This target is a VOC domain-containing protein from Sphingomonadales, and the sequence shown may be just one domain of it: MQVKGISWVGVGTDAFQPTLDFFTTVLGLETKIVDPRGVAMLTVGDGQILELFGPGTGGRALTSPPVIAFEVDDVCAAHAELIAKGVEVIGDIGTWNGFEWLYFRGPDDHIYAVKKTPPPGWEETA

The binder is an antibody Fv, a VH paired with a VL, and this is the starting design: VH: QVQLKQSGPGLVQPSQSLSITCTVSGFSLTSHRVHWVRQSPGKGLEWLGVIYLDGLTNYNTPFTSRLSINKDNSKSQVFFKMNSLQSNDTAIYYCARRETGLGTGFAYWGQGTLVTVSA VL: DILLTQSPVILSVSPGERVSFSCRASQSLSKNLHWYQQRTNGSPRLLIKYASTLESGIPSRFSGSGSGTDFTLSINSVESEDIADYYCQQNHNGKYTFGAGTKLELK

A model of the two together, with the target as the first chain:
């Protein structure tokens, strides 16, 4: 695989709304998606994403401590390469609205991810 | 020094639950994962599951519906529970620590707990 | 699942002899294979990790070799304390399987 950069950070928190408010009002981050069930996606810099996961959401347990994702062109190929190199992956490849991702454990047992971000405009179909 | 110490042997009646406590010393459950492995005459050594440093778990497929692994980091204890035991679940049950890194093995094992499921 | 086939089932040797234990995997593991000793009434004891790396505290008469699908554990001069069962184990992609074991006994 070829890593193109860090494109995403996942942050799990029990204090969802106060943390979202802090990111938007104190740090001035722009929300792209807010799901009232406790998920928010915020843009940072040149289109990188900070994703916030509250209680009861699928990402909450995986992203505490926060998780960085490495951008790749082909998550399926990255999946096969990680397995061939003895890396422990977590679950299956996730998909949503053109996004693809895969969590894995590093040698320190901490969680990391590889991700493919869809072309700009993805938020219009969310 | 690293030690894993298991609660003692058990006699379990069919359909009942098995509970084993693994008490660890010489390391923190916030820095190392703990695995469970059993050994039976019929199936030999068989991996059951793992609890990671972050509290997430992964179970071997045949056991996903009846196995639960939990822990208390402050007490240095890992709790193994398996429901609906049958006679072929008679085995010695071990907790073990896998070392950090890629492609590592189980360097530290508990003493084992003999579990007999009466027929 | 990745199957590990150990051979032979039983090795009968005299003290001082060289022995080798075979483990064959149903698919490539690279070097993600480990060897354990288990004495009667004992817990498994890690001997060799990552196909060939000797675990701390293990006597130098033990060695491991191989990669891919074919792996070997060797004892270059068997001692009476080596009488035990020997198992290989793989953990490719967080899946853990063990071989059925090879029993080492004295003639």
């Amino acid at each position: 695989m070829q890593v193109k950069g860090i494109s995403w950070v996942g942050v799990g928190t029990d204090a969802f709304q106060p943390t979202l408010d802090f990111f938007t009002t104190v740090l001035g981050l722009e929300t792209k998606i807010v799901d009232p069930r406790g998920v928010a996606m915020l843009t940072v810099g040149d289109g990188q994403i900070l994703e916030l996961f509250g209680p009861g959401t699928g990402g909450r347990a995986l992203t505490s401590p926060p998780v960085i994702a490495f951008e790749v062109d082909d998550v399926c190929a990255a999946h096969a390469e990680l397995i061939a190199k003895g890396v422990e992956v977590i679950g299956d490849i996730g998909t949503w609205n053109g996004f693809e991702w895969l969590y894995f454990r590093g040698p320190d047992d901490h969680i990391y991810a590889v991700k493919k971000t869809p072309p700009p405009g993805w938020e219009e179909t969310a | 020094q690293v030690q894993l110490k298991q609660s003692g042997p058990g006699l379990v009646q069919p359909s009942q639950s098995l509970s084993i406590t693994c008490t660890v010393s010489g390391f923190s459950l916030t820095s190392h994962r703990v695995h469970w492995v059993r050994q039976s005459p019929g199936k030999g050594l068989e991996w059951l599951g793992v609890i990671y440093l972050d509290g997430l778990t992964n179970y071997n497929t045949p056991f996903t519906s009846r196995l639960s692994i939990n822990k208390d980091n402050s007490k240095s204890q890992v709790f193994f529970k398996m429901n609906s035991l049958q006679s072929n679940d008679t085995a010695i049950y071990y907790c073990a620590r896998r070392e950090t890194g890629l492609g590592t093995g189980f360097a530290y094992w508990g003493q084992g707990t003999l579990v007999t499921v009466s027929a | 699942d990745i199957l590990l086939t150990q051979s032979p089932v039983i090795l009968s040797v005299s003290p001082g002899e060289r022995v080798s234990f075979s483990c064959r995997a149903s698919q490539s593991l690279s070097k993600n294979l480990h060897w354990y000793q288990q004495r009667t009434n004992g817990s498994p004891r890690l001997l060799i990790k990552y196909a060939s790396t000797l675990e701390s505290g293990i006597p130098s008469r033990f060695s491991g070799s191989g990669s891919g699908t074919d792996f070997t554990l060797s004892i270059n001069s068997v001692e009476s304390e080596d009488i035990a069962d020997y198992y290989c184990q793989q953990n490719h992609n967080g899946k853990y399987t063990f071989g059925a074991g090879t029993k080492l006994e004295l003639k």

Residues are numbered sequentially along each chain as shown, so antibody numbering schemes do not apply. Every structure and every verdict on binding below is a computed estimate of interface quality, with no laboratory evidence behind it.

The site on the target mixes two characters. One part is charged: Glu88, Arg105 and Asp109. The other is largely nonpolar: Ala61, Ile83, Ala84 and Pro107, with exposed backbone nearby. In the starting model, VH covers the charged part. Arg33 in CDR-H1 forms salt bridges with the target's Glu88 and Asp109, and Arg98 in CDR-H3 forms another with Glu88. In CDR-H2, Asp54 pairs with the target's Arg105, Tyr52 hydrogen-bonds to Glu88 and packs against Glu88 and Arg105, Leu53 lies against Asp109, and Leu56 rests on Ala61. In CDR-H3, Gly101 makes a backbone-to-backbone hydrogen bond with Pro107, which Leu102 also covers. VL contributes CDR-L3, where the side chains of His92 and Asn93 hydrogen-bond to the target's backbone at Ile83 and Val89.

Each variant below is compared with the baseline, meaning the best design so far. A variant predicted to bind better becomes the new baseline; otherwise its mutations are dropped.

Q: Is lysine in place of Thr100 in VH an upgrade?

A: Yes, a predicted upgrade, and lysine is carried forward. Thr100 sits in CDR-H3 and only grazes the target's Pro107. Lys100 still touches Pro107 lightly and now reaches Asp108 as well. A plausible reason is charge, since a positive side chain suits an acidic neighbour. This is the only mutation, so the gain belongs to it.

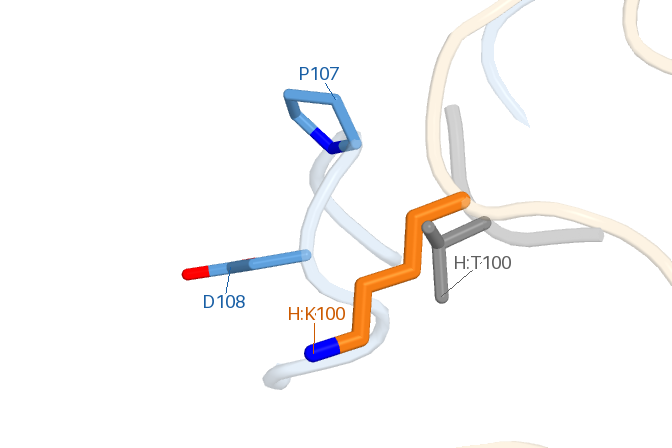
Close-up of lysine in place of Thr100 in VH, with the target's Pro107 and Asp108; the old side chain is gray, the new one orange and the target's residues blue. Only one of the repeated predictions is pictured each time, with dashes for its possible hydrogen bonds; a bond that most other predictions lack is treated as absent in the text.

Q: Arginine in place of Leu53 in VH, with phenylalanine in place of Asn93 and arginine in place of Gly94 in VL: keep or toss, binding-wise?

A: Toss; binding is predicted to worsen greatly. In the baseline, Leu53 packs against the target's Asp109, Asn93 packs on Ile83 and hydrogen-bonds to the backbone of Val89, and Gly94 lightly touches Glu88. The model cannot place the variant reliably, so its new contacts cannot be read. Charge alone would not forecast this, because both arginines replace residues next to acidic ones. Phenylalanine does give up the polar group of Asn93, which may matter, but the three mutations cannot be separated.

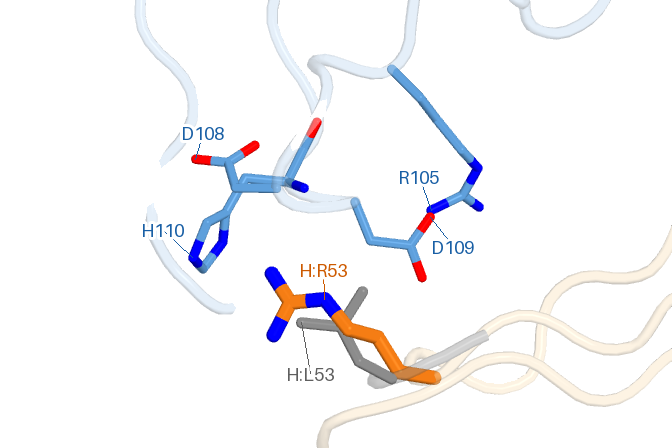
Close-up of arginine in place of Leu53 in VH, with the target's Arg105, Asp108, Asp109 and His110.

Q: True or false: compared with the baseline, lysine in place of Arg33 and valine in place of Tyr52, both in VH, change binding to the target very little.

A: False; predicted binding deteriorates sharply. Arg33 holds salt bridges with the target's Glu88 and Asp109, while Tyr52 hydrogen-bonds to Glu88 and packs on Glu88 and Arg105. The variant has no trustworthy placement. Lysine keeps the positive charge, whereas valine has neither a hydroxyl nor an aromatic ring, so the loss at position 52 is the easier one to rationalize. The pair was changed together, so that remains an inference.

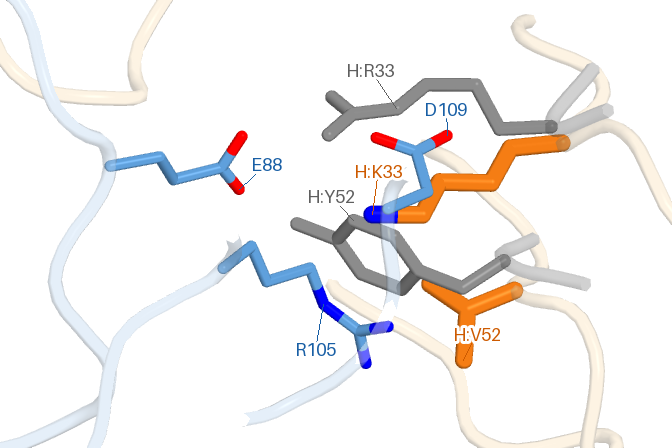
Close-up of lysine in place of Arg33 and valine in place of Tyr52 in VH, laid onto the earlier design's pose, with the target's Glu88, Arg105 and Asp109.

Q: Is arginine in place of Leu56 in VH, together with arginine in place of Tyr96 in VL, an upgrade?

A: No, a severe downgrade by prediction. Leu56, in CDR-H2, makes light contact with the target's Ala61, Leu62, Arg105 and Ile111. Tyr96, in CDR-L3, brushes Glu88. With both arginines in place, the modelled complex loses its definition. Position 56 faces mostly nonpolar residues plus a positively charged one, so a positive side chain is probably a poor match there. How much Tyr96 contributes is unknown.

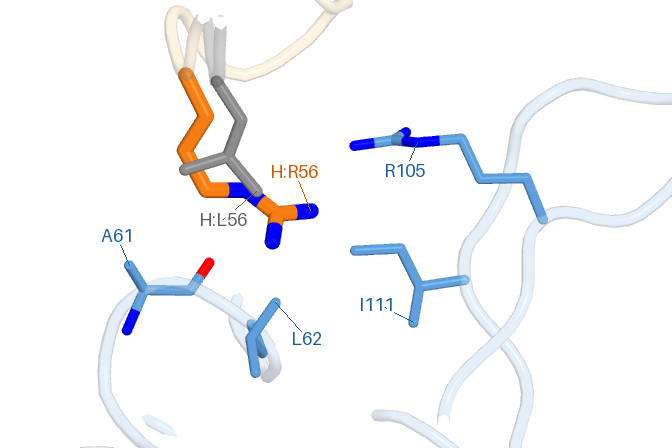
Close-up of arginine in place of Leu56 in VH, laid onto the earlier design's pose, with the target's Ala61, Leu62, Arg105 and Ile111.

Q: Serine in place of Lys100 in VH and asparagine in place of Tyr96 in VL: keep or toss, binding-wise?

A: Toss; binding is predicted to worsen greatly. Lys100 lightly touches the target's Pro107 and Asp108, and Tyr96 lightly touches Glu88. Neither new contact can be read, because the model does not settle on a placement. Serine removes the positive charge near Asp108, yet the starting design had an uncharged threonine here and was still placed confidently. Losing the lysine therefore seems an incomplete explanation, and the contacts do not supply the rest.

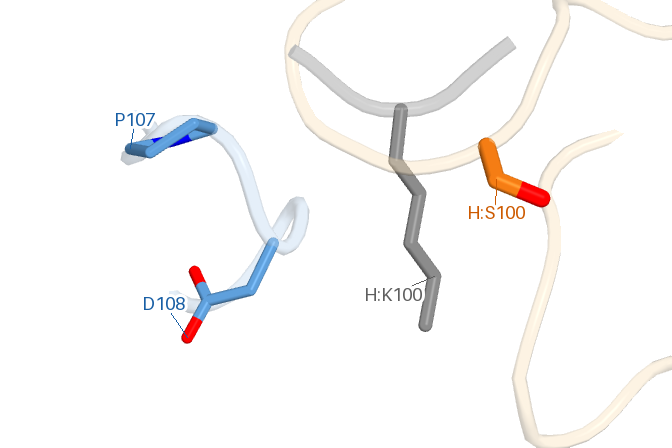
Close-up of serine in place of Lys100 in VH, laid onto the earlier design's pose, with the target's Pro107 and Asp108.

Q: True or false: compared with the baseline, phenylalanine in place of Tyr52 and phenylalanine in place of Gly101, both in VH, change binding to the target very little.

A: False; predicted binding deteriorates sharply. Tyr52 hydrogen-bonds to the target's Glu88 and packs on Glu88 and Arg105, while Gly101 pairs backbone to backbone with Pro107. The variant's interface is too uncertain to interpret. Phenylalanine at 52 keeps the ring but lacks the hydroxyl, and at 101 it puts a bulky side chain where there was none. Either change could hurt, and this variant cannot say which does.

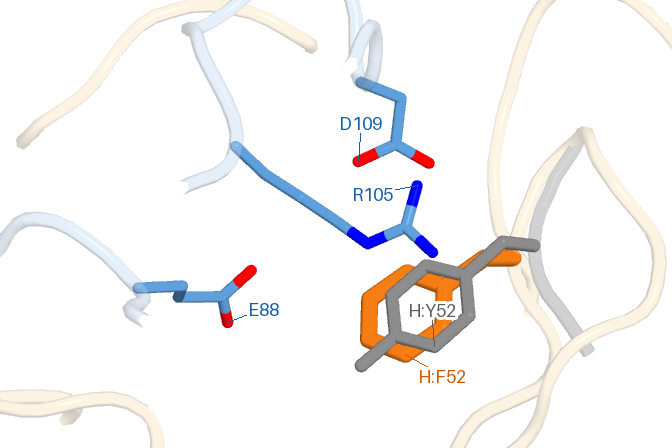
Close-up of phenylalanine in place of Tyr52 in VH, with the target's Glu88, Arg105 and Asp109.

Q: Is leucine in place of Asn93, alongside aspartate in place of Gly94, both in VL, an upgrade?

A: No, a severe downgrade by prediction. Here the modelled contacts can still be followed. Leu93 goes on packing against the target's Ile83, as Asn93 does, but the hydrogen bond to the backbone of Val89 is gone. Position 94 trades a light touch on Glu88 for one on Val89. Elsewhere in VL, Ser30 gains a hydrogen bond to the backbone of Ala84, which does not rescue the variant. The likeliest reason is that leucine has no polar group to replace asparagine's, though the added negative charge near Glu88 may also count.

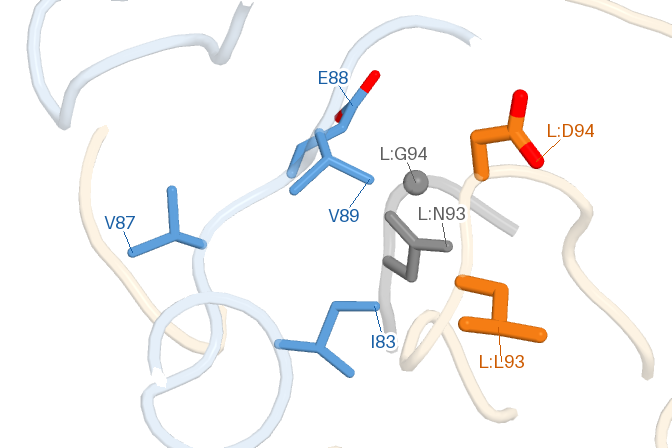
Close-up of leucine in place of Asn93 and aspartate in place of Gly94 in VL, with the target's Ile83, Val87, Glu88 and Val89.

Q: Tyrosine in place of Arg33 and glycine in place of Leu56 in VH, plus alanine in place of Gly94 in VL: keep or toss, binding-wise?

A: Toss; binding is predicted to worsen greatly. The baseline has Arg33 in salt bridges with the target's Glu88 and Asp109, Leu56 touching Ala61, Leu62, Arg105 and Ile111, and Gly94 near Glu88. No dependable arrangement emerges for the variant. Tyrosine is uncharged and cannot replace those salt bridges, which is a reasonable partial explanation. Glycine also strips away leucine's nonpolar side chain, and the effects stay entangled.

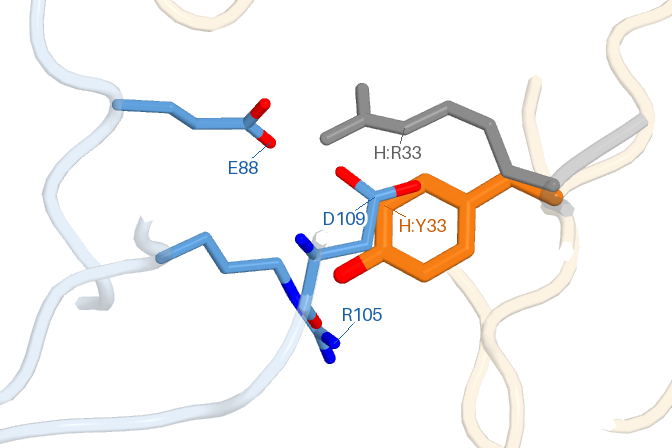
Close-up of tyrosine in place of Arg33 in VH, laid onto the earlier design's pose, with the target's Glu88, Arg105 and Asp109.

Q: True or false: compared with the baseline, asparagine in place of Asp54 and valine in place of Gly101 in VH, with leucine in place of Asn32 in VL, change binding to the target very little.

A: False; predicted binding deteriorates sharply. Asp54 forms a salt bridge with the target's Arg105, Gly101 makes its backbone hydrogen bond with Pro107, and Asn32, in CDR-L1, grazes Gly86. The model offers no firm placement for the variant. Asparagine is close to aspartate in size but carries no charge, so it cannot keep the salt bridge. That probably contributes, though the other two mutations may as well.

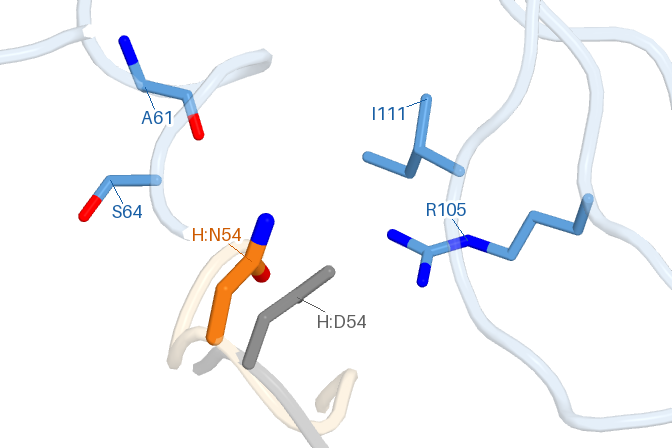
Close-up of asparagine in place of Asp54 in VH, laid onto the earlier design's pose, with the target's Ala61, Ser64, Arg105 and Ile111.

Q: Is the combination of isoleucine in place of Leu53 and tyrosine in place of Leu102 in VH, with threonine in place of Asn32 in VL, an upgrade?

A: No, more of a sidegrade: predicted binding is about the same, and the baseline stays as it is. Ile53 still packs on the target's Asp109 and adds a hydrogen bond from its own backbone. Tyr102 keeps Leu102's packing on Val87 but loses Pro107, and Thr32 loses the light touch on Gly86. Around them, Arg33 and Tyr52 gain packing on Asp109, while His92 moves its packing from Ile83 to Gly86. Gains and losses may simply offset each other.

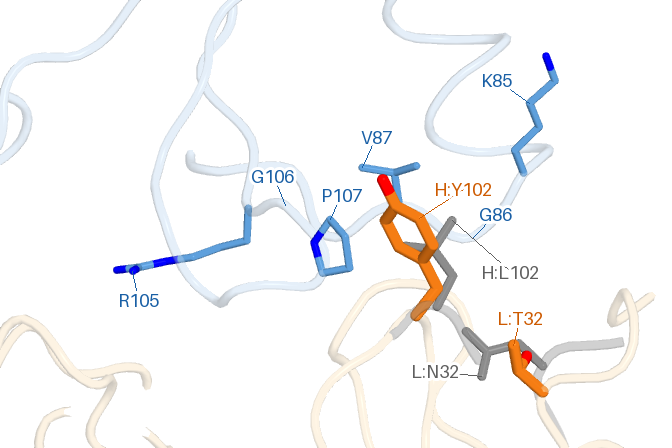
Close-up of tyrosine in place of Leu102 in VH and threonine in place of Asn32 in VL, with the target's Lys85, Gly86, Val87, Arg105, Gly106 and Pro107.

Q: Asparagine in place of Gly103 in VH and glutamate in place of Lys31 in VL: keep or toss, binding-wise?

A: Keep; binding is predicted to improve, and both mutations enter the baseline. Gly103, in CDR-H3, has no lasting contact with the target. Asn103 packs on the target's Gly86 and hydrogen-bonds to its backbone through the side chain. Position 31, in CDR-L1, has no steady contact before or after. The contacts therefore point to asparagine's polar side chain as the likelier source of the gain, although the two mutations arrive together.

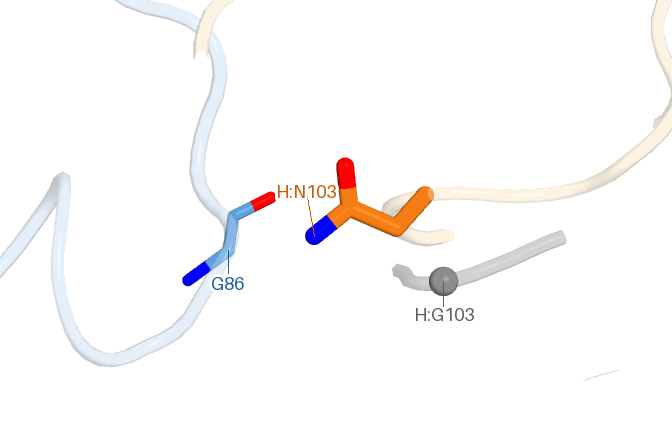
Close-up of asparagine in place of Gly103 in VH, with the target's Gly86.

Q: True or false: compared with the baseline, leucine in place of Tyr52 and tyrosine in place of Asn103 in VH, with asparagine in place of Tyr96 in VL, change binding to the target very little.

A: False; predicted binding deteriorates sharply. At stake are Tyr52's hydrogen bond to the target's Glu88 and its packing on Glu88 and Arg105, and Asn103's hydrogen bond to the backbone of Gly86. Tyr96 has no steady contact in this baseline. The variant's placement is unreliable. Leucine has neither a hydroxyl nor a ring, a likely handicap at position 52, but the swap at 103 could be just as costly.

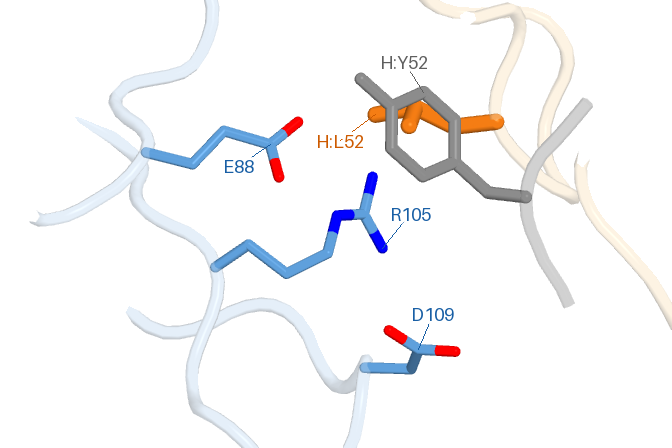
Close-up of leucine in place of Tyr52 in VH, with the target's Glu88, Arg105 and Asp109.

Q: Is threonine in place of Leu53 and leucine in place of Phe106 in VH, with asparagine in place of Ser30 in VL, an upgrade?

A: Yes, a predicted upgrade, and all three mutations join the baseline. Thr53 still packs on the target's Asp109 and now hydrogen-bonds to it, including through its own backbone. Asn30, in CDR-L1, gains a side-chain hydrogen bond to the backbone of Ala84. Position 106 has no steady contact either way. Arg33 and Tyr52 also pack on Asp109, and His92 hydrogen-bonds to the backbone of Ile83. There are costs: Asn103 no longer packs on Gly86, and Asn93 loses its bond to the backbone of Val89. Polar side chains at 53 and 30 plausibly account for the gain, but their shares are unknown.

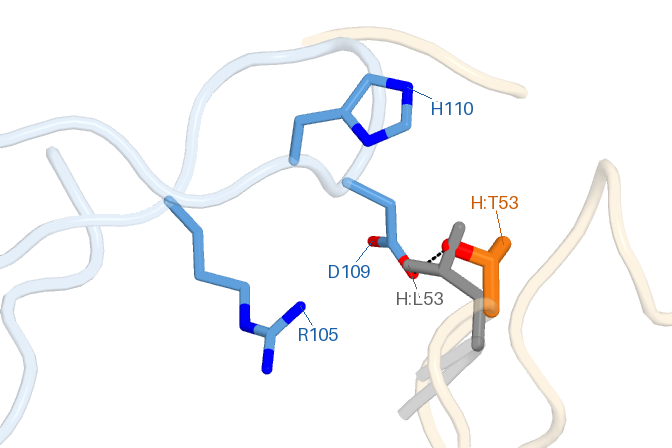
Close-up of threonine in place of Leu53 in VH, with the target's Arg105, Asp109 and His110.

Q: Threonine in place of Asn103 in VH: keep or toss, binding-wise?

A: Toss; binding is predicted to worsen. Asn103 hydrogen-bonds to the backbone of the target's Gly86, and Thr103 makes no steady contact. Changes spread into VL: His92 loses its hydrogen bond to the backbone of Ile83 and its packing on Gly86, while Asn93 exchanges a bond to the backbone of Ile83 for one to Val89. Threonine is polar too, but it is smaller and lacks asparagine's amide, which may be why it fails to substitute. With only one mutation, the loss can be assigned to position 103.

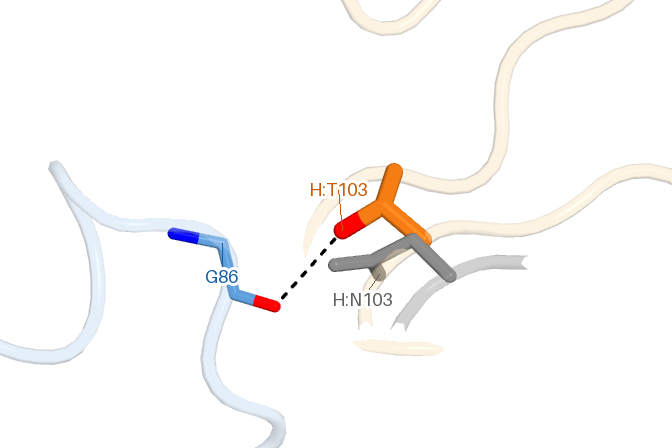
Close-up of threonine in place of Asn103 in VH, with the target's Gly86.

Q: True or false: compared with the baseline, histidine in place of Asn30 and serine in place of Gly94, both in VL, change binding to the target very little.

A: False; predicted binding deteriorates sharply. His30 packs on the target's Ala84 but loses asparagine's hydrogen bond to that residue's backbone. Ser94 packs on Glu88, where Gly94 only brushes it. Further off, Asn103 swaps its hydrogen bond to Gly86 for packing, His92 shifts its packing from Gly86 to Ile83, and Asn93 loses its bond to the backbone of Ile83. The shared thread is lost hydrogen bonding to the target's backbone, which packing does not appear to repay. Which mutation sets this off is unclear.

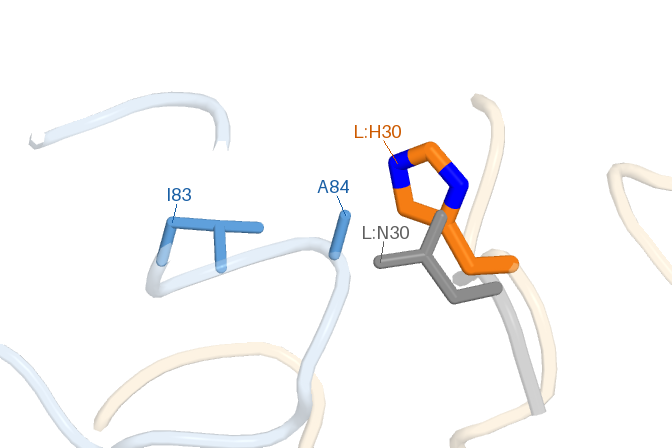
Close-up of histidine in place of Asn30 in VL, with the old binder laid onto the new pose and the target's Ile83 and Ala84 drawn.

The overall best is therefore the baseline carrying Thr53, Lys100, Asn103 and Leu106 in VH and Asn30 and Glu31 in VL. It is predicted to bind far better than the starting design: VH: QVQLKQSGPGLVQPSQSLSITCTVSGFSLTSHRVHWVRQSPGKGLEWLGVIYTDGLTNYNTPFTSRLSINKDNSKSQVFFKMNSLQSNDTAIYYCARREKGLNTGLAYWGQGTLVTVSA VL: DILLTQSPVILSVSPGERVSFSCRASQSLNENLHWYQQRTNGSPRLLIKYASTLESGIPSRFSGSGSGTDFTLSINSVESEDIADYYCQQNHNGKYTFGAGTKLELK

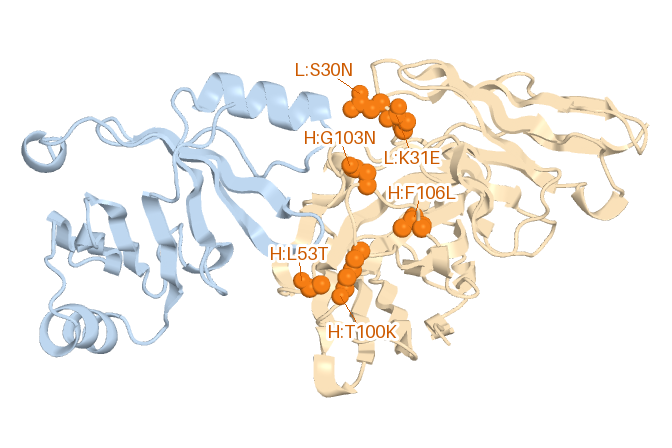
The whole final complex, with the target in pale blue, the binder in pale orange and the side chains that differ from the start shown as orange spheres.

Q: What does this target want from a binder?

A: The predictions favor matching the charged part of the site with VH. Arg33 faces Glu88 and Asp109, Asp54 faces Arg105, and Tyr52 offers both a ring and a hydroxyl. Every variant that alters one of these fares far worse, though always with other mutations alongside. Position 53 tolerates isoleucine and does well with threonine, which hydrogen-bonds to Asp109. Position 56 appears to want a nonpolar side chain such as leucine, since arginine and glycine both appear in failed combinations.

In CDR-H3, a lysine at 100 near Asp108 is favored on its own evidence. So is asparagine over threonine at 103, where it reaches the backbone of Gly86. Gly101 is best left alone, as both bulkier replacements belong to variants that fail.

From VL, the site favors polar side chains that hydrogen-bond to the target's backbone: Asn30 at Ala84, His92 at Ile83, and Asn93 at Ile83 and Val87. Nonpolar replacements at 93 look risky, as do any changes at Gly94 or Tyr96, although none was tested alone. The broad caution is not to trade a hydrogen bond or salt bridge for packing alone.